Side-chain swaps in a minibinder against an EthD domain-containing protein

The target is an EthD domain-containing protein from Nocardiaceae.

Target sequence: MITLTMLLTKRDDLTDEEFRRYYEERHVPLVARLVKARPVSYVRHHRLDNDLARRLATGRGDTVDKETTAITHITFATRTDAEHLIEAMLEPSVREALAADEGRFIAEGGIRWLTTGDPDDDSPS

Starting minibinder sequence: QEAAEEENLSSEELVALAEELAEENGVDFEEFIAFMYEKFGYDKLGEYYEEIEDEEKRVNLAAAIIQMAYWDYGGEDMSWEEFLQKLLEEMQQ

Backbone model:
Amino acid sequence: MITLTMLLTKRDDLTDEEFRRYYEERHVPLVARLVKARPVSYVRHHRLDNDLARRLATGRGDTVDKETTAITHITFATRTDAEHLIEAMLEPSVREALAADEGRFIAEGGIRWLTTGDPDDDSPS
Amino acid sequence: QEAAEEENLSSEELVALAEELAEENGVDFEEFIAFMYEKFGYDKLGEYYEEIEDEEKRVNLAAAIIQMAYWDYGGEDMSWEEFLQKLLEEMQQ
């Protein structure tokens, strides 16, 4: 499987809870109307306000990520399915609508992308 | 896991509702959509909507415009029908 991952940074003027509510209650339904690709999964992980990561990082001499508000995983069975979603998201009308809505809760430049998965699944079908 | 819409209307169903209400009020549907993207400042989306010829894409974008307008109107206690009817009344004043 191949996963597209988004690392999201909220706007400075929002709380984590306001970001989470907007994302889940408004942005996700908008995406569903505009992007008709059918991934295996579409999962949002919201950061928690606790000390678990800080305690572990401190004990190891590591750092805690303070920028990322949420992590989103979009998982596909095949590279071809991932390519179809990318094409759908890059259609100009879709990209414009998503960008306009993203600006309501995500900081400017607050989306960072990477891909992960089994290298054996990263072949054009 | 898929995203679920709170009102459970598909894009086709939402657009069909807006078309029906516009017709009942003697309003051209394309003018009704334009009223929404002009009222709420979605100018670039409006330009794309006017140029799209693929019917499925037009329906999806129209539904997205209606949904964004619903949220910007602040009608959290309104049904889709109540919201659309209020906009039609405003359009005719």

All structures and effects described here come from computation, and none has been measured by experiment.

The first design makes the swap A63R in helix 4 of the binder, where the alanine only grazes target R33. The predicted outcome is a large loss of affinity, and no reliable bound arrangement emerges. A long, positive side chain may crowd this spot and repel the target's arginine. The starting design remains the parent sequence, on which further swaps are made.

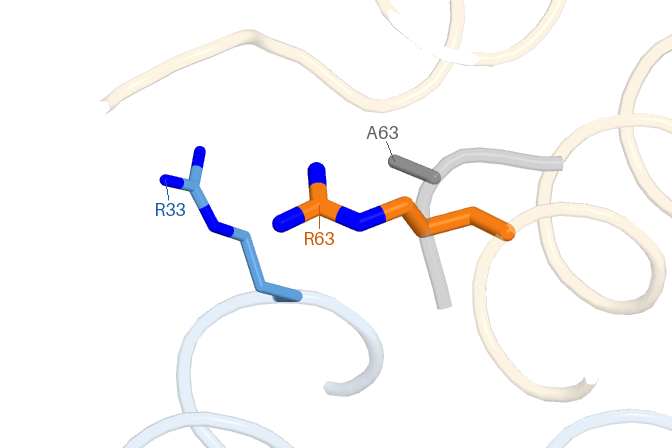
A63R beside target R33, with the old side chain in gray, the new one in orange and the target in blue. Dashes in these pictures mark polar contacts in a single prediction; the description keeps to bonds found in a majority of the models.

E5K reverses the charge of a binder loop residue that brushes target P29. The variant's affinity is estimated to be close to that of the parent sequence. The lysine finds no lasting partner, suggesting that charge matters little here, and the swap is not kept.

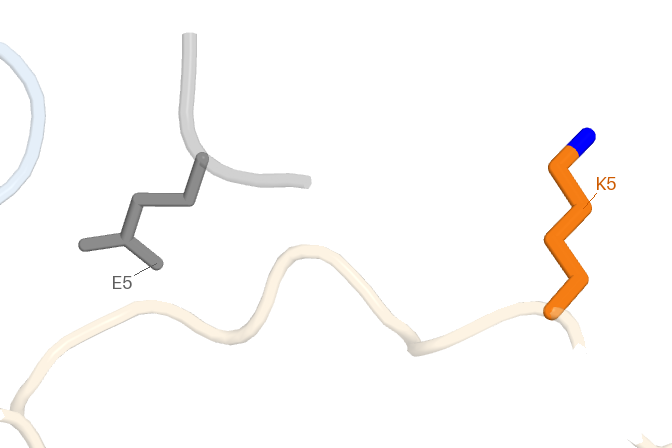
E5K, with the old binder laid onto the new pose and no target residue near enough to draw.

In binder helix 3, K44A shortens a lysine that rests against target E96. This binder is predicted to bind far more weakly than the parent sequence. It settles into a different pose, with the alanine just reaching target D101. The long lysine side chain probably helps to hold helix 3 in register with the target.

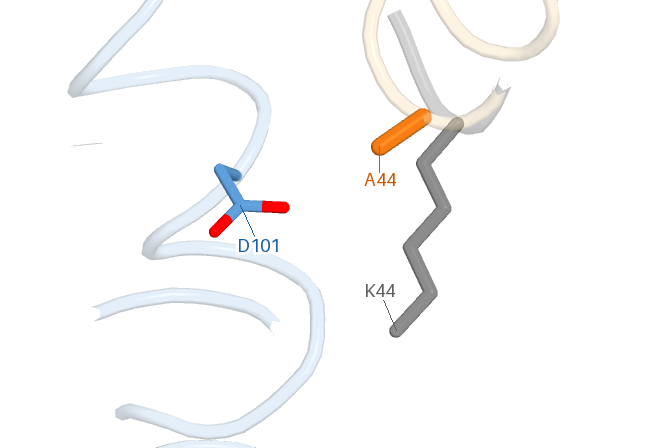
K44A and target D101, with the old binder laid onto the new pose.

A64Y places an aromatic ring in helix 4, where the alanine sits against target L34. The prediction is a steep fall in affinity, with no dependable model of the complex. A methyl group lets helices approach closely, and there is probably no room for tyrosine between them.

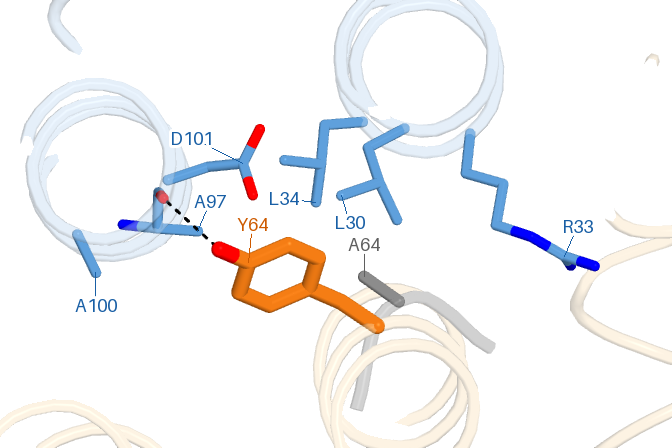
A64Y among target L30, R33, L34, A97, A100 and D101.

Q1M changes the binder's N-terminal residue, which lightly touches target Y42 and R44. Estimated affinity stays near that of the parent sequence. Methionine makes no persistent contact, so the glutamine's glancing contacts appear dispensable. The swap is not carried forward.

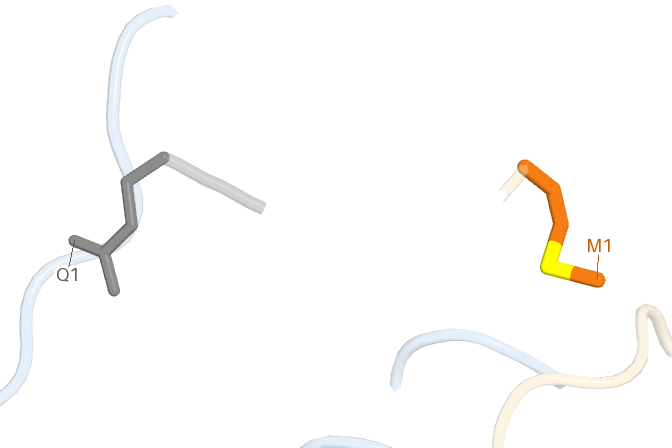
Q1M, with the old binder superimposed on the new pose and no target residue within drawing range.

A4N alters a binder loop alanine that has no stable contact with the target. The design is expected to bind about as strongly as the parent sequence. Asparagine is likewise unengaged, consistent with an N-terminal stretch that contributes little to recognition, and the alanine stays.

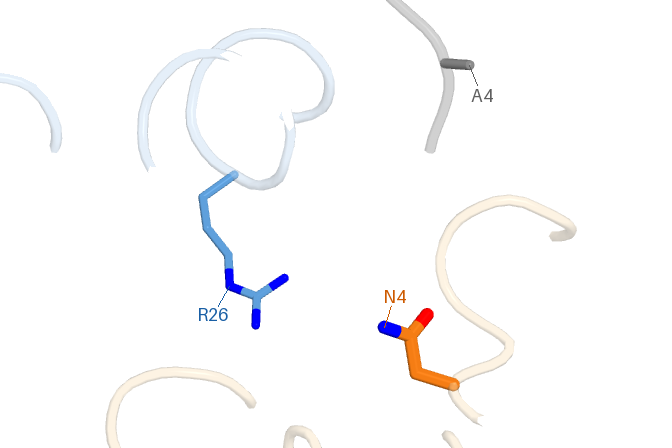
A4N and target R26, with the old binder laid onto the new pose.

K44E/Q67E introduces two glutamates. In the parent sequence, K44 lies against target E96, while Q67 in helix 4 leans on target R33 and hydrogen-bonds to it. For the pair, the predicted outcome is a loss of affinity, and the design is set aside. Binder E67 forms a salt bridge with R33, and binder E44 still packs against E96 but brings like charges together. Repulsion there is a plausible cause, although this design cannot separate the two swaps.

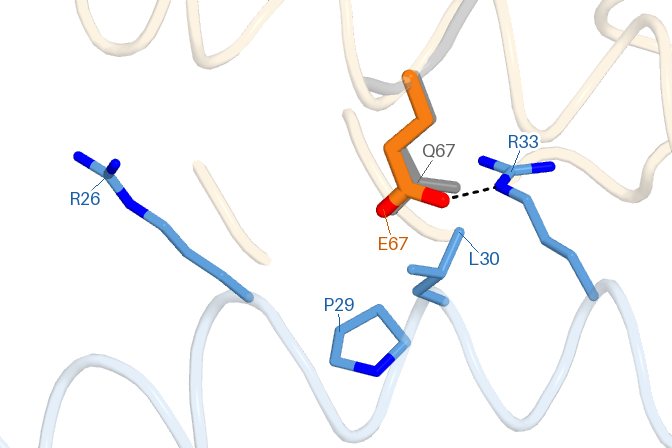
The Q67E swap of K44E/Q67E, with target R26, P29, L30 and R33.

N60E adds a negative charge to helix 4, where the asparagine skims target R33, L34 and K36. Its affinity is estimated to be far lower than that of the parent sequence. Yet the glutamate packs against K36 and forms a salt bridge with it, so the contacts do not explain the result. One possibility is that stripping water from the carboxylate costs more than the ion pair repays.

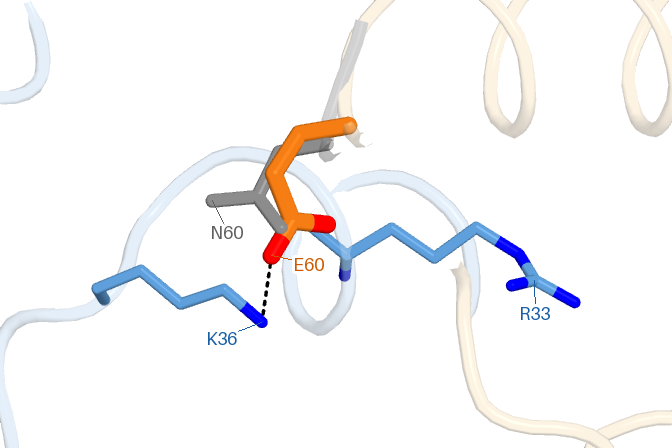
N60E with target R33 and K36.

Y48S removes a ring from helix 3 that lies across target P92, S93 and E96. In the model, this binder binds much more weakly than the parent sequence, and it cannot be placed on the target with confidence. Serine retains a hydroxyl but cannot cover the same surface, which points to the tyrosine's bulk and reach as important.

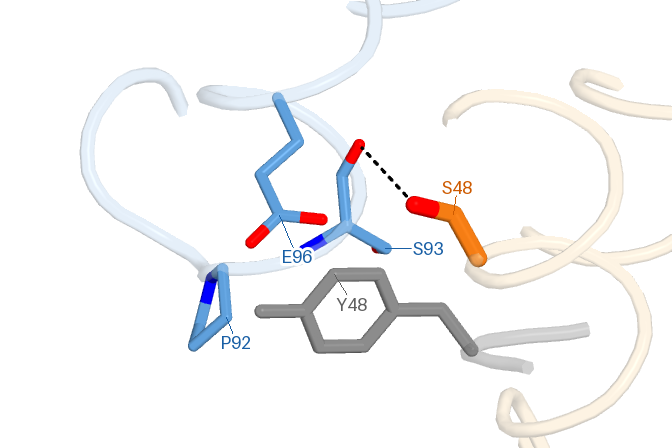
Y48S with target P92, S93 and E96.

W71Y exchanges one aromatic residue for another in helix 4, where the tryptophan rests on target R26. Essentially no change in affinity is predicted. Tyrosine packs against the same arginine, and either flat ring seems an adequate partner for it. The parent sequence keeps its tryptophan.

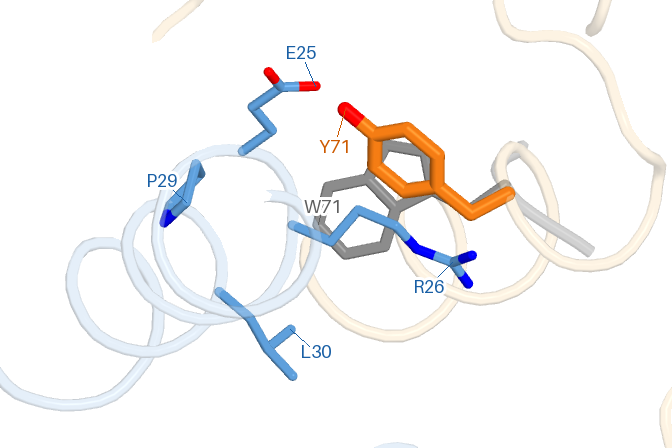
W71Y with target E25, R26, P29 and L30.

A63H/D72W changes two residues of helix 4: the alanine at the fringe of target R33 and an aspartate that forms a salt bridge with target R104. The variant's estimated affinity is far below that of the parent sequence, and no trustworthy pose is found. Added bulk at binder position 63, loss of the ion pair at 72, or both could be responsible.

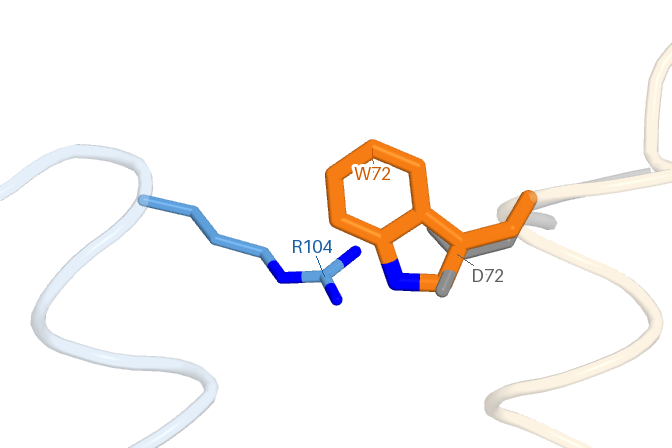
The D72W swap of A63H/D72W near target R104, with the variant laid onto the earlier design's pose.

A63Q puts a neutral amide in place of that same alanine, with its faint contact to target R33. This binder is computed to bind far more weakly than the parent sequence, again without a well-defined complex. Charge repulsion cannot account for a glutamine's effect. Size is the simpler inference, since all three designs that enlarge binder position 63 fare poorly.

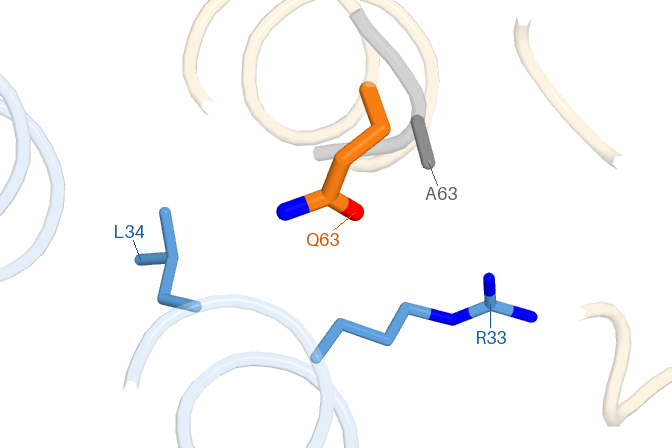
A63Q with target R33 and L34.

K44G removes altogether the helix 3 side chain that lies against target E96. The predicted outcome is a large drop in affinity. The pose shifts, as it does with alanine, leaving the glycine in marginal contact with target R104. Glycine may also loosen the helix, but what both swaps share is lost reach. The milder decline of K44E/Q67E, which preserves the E96 packing, fits this reading, though its second swap clouds the comparison.

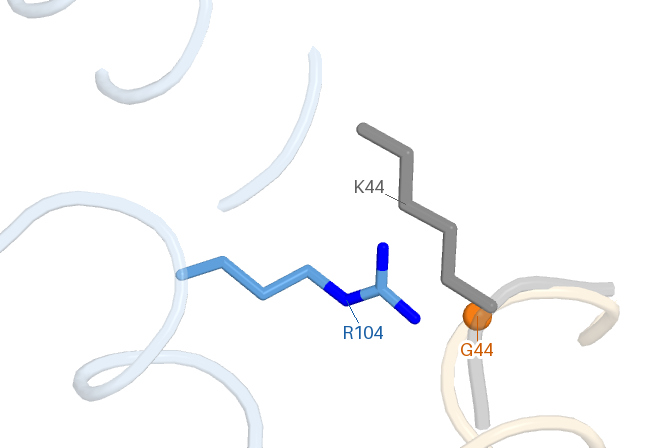
K44G and target R104, with the old binder laid onto the new pose.

M91L lies in binder helix 5, where the methionine makes no sustained contact with the target. Affinity is estimated to be about level with that of the parent sequence. Leucine also stays out of the interface. Elsewhere, binder A63 now packs against target R33, with no evident benefit, and the swap is not adopted.

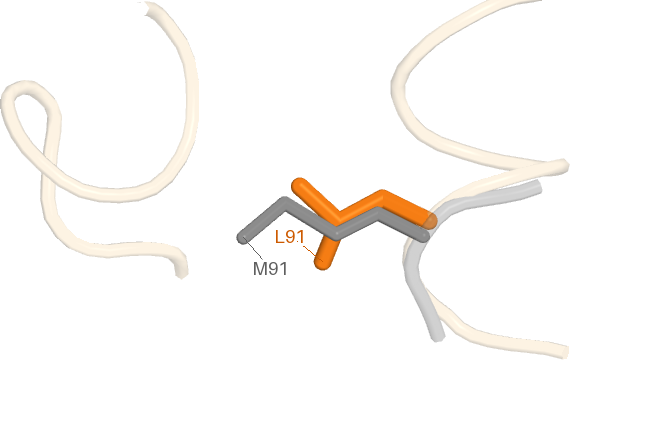
M91L, with no target residue close enough to be drawn.

S11N/Q67E changes two binder residues that both hydrogen-bond to target R33, the serine from helix 1 and the glutamine from helix 4. This binder is predicted to bind more strongly than the parent sequence. Binder N11 hydrogen-bonds to both the side chain and the backbone of R33 and packs against it, while binder E67 keeps its packing on R33 and forms a salt bridge. The salt bridge between binder K57 and target E91 is lost. Fuller engagement of the arginine probably outweighs that loss, but neither swap is tested alone, so the credit belongs to the pair. Both enter the new parent sequence.

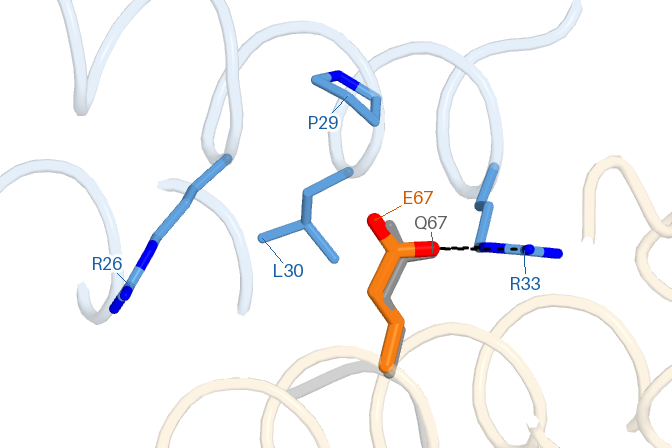
The Q67E swap of S11N/Q67E, with target R26, P29, L30 and R33.

I33M changes the binder's own residue 33, a helix 2 isoleucine with no regular target contact. The predicted outcome is a gain of affinity. Methionine does not engage the target either, but the salt bridge from binder K57 to target E91 returns. An unbranched, flexible side chain might let the binder's helices settle differently, although direct contacts at this position offer no explanation. I33M joins the parent sequence.

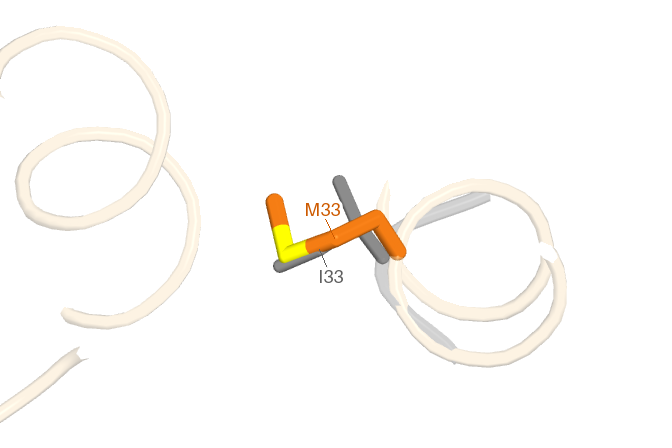
I33M in the binder, with no target residue near enough to show.

E67Y puts an aromatic ring in place of the helix 4 glutamate that packs against target R33 and pairs with its charge. The variant's affinity is estimated to be higher than that of the parent sequence. Tyrosine gives up the salt bridge, but it packs against target R26, P29, L30 and R33 and hydrogen-bonds to the backbone of target E25 and R26. The ring suits the nonpolar surfaces of proline, leucine and the arginine stems, while the hydroxyl can reach the main chain. This broader fit is probably worth more than the ion pair, and the swap is kept.

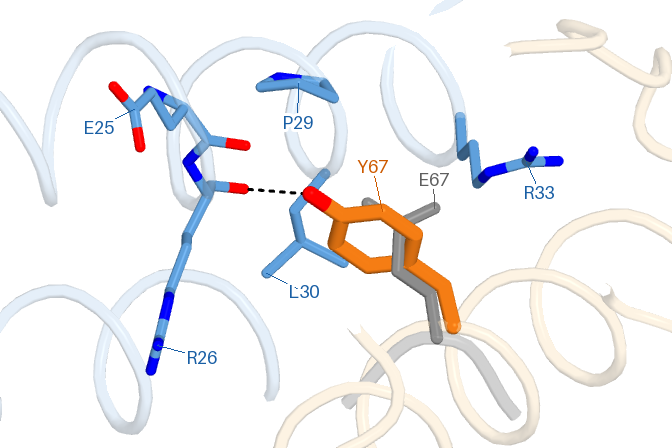
E67Y with target E25, R26, P29, L30 and R33.

The best design overall carries S11N/I33M/Q67Y relative to the start. Its predicted binding is far better than that of the starting minibinder, and its interface is modelled with confidence.

Final sequence: QEAAEEENLSNEELVALAEELAEENGVDFEEFMAFMYEKFGYDKLGEYYEEIEDEEKRVNLAAAIIYMAYWDYGGEDMSWEEFLQKLLEEMQQ

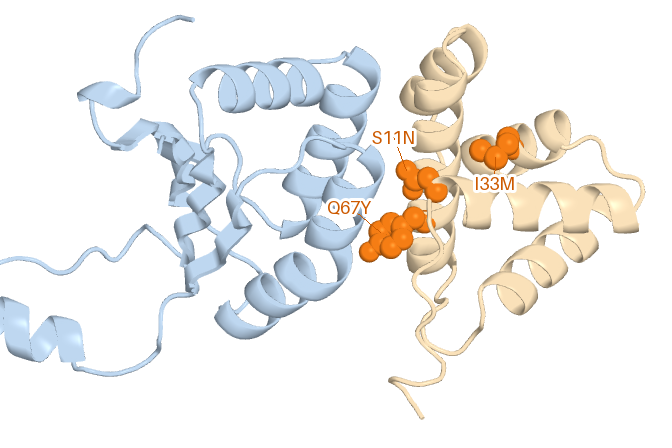
The whole final complex, with the target in pale blue, the binder in pale orange and the side chains that differ from the start as orange spheres.

The predictions favor a binder that surrounds target R33 and covers the helical surface leading up to it. The backbone of binder L9 and an asparagine at position 11 supply hydrogen bonds to R33, and a tyrosine at 67 spans the target from that arginine back to E25. Alongside them, binder A64 meets target L34, binder M68 meets target L30, and either tryptophan or tyrosine at 71 covers target R26.

On the target's other patch, from E91 to R104, the predictions favor the long lysine at binder position 44 against target E96, and the tyrosine at 48 over target P92, S93 and E96. Binder L45 and L61 add packing, and binder K57 and D72 pair with target E91 and R104, respectively, though none of these four is probed on its own. Away from the interface, methionine is preferred to isoleucine at binder position 33, whereas the swaps at 1, 4, 5 and 91 make little difference.

The changes to avoid in the binder, by these predictions, are larger side chains at 63 and 64, small ones at 44 and 48, and glutamate at 60 and probably at 44. A new salt bridge does not by itself promise higher predicted affinity. The modelled target favors close packing joined to hydrogen bonds, with small residues retained where the helices appear to meet most tightly.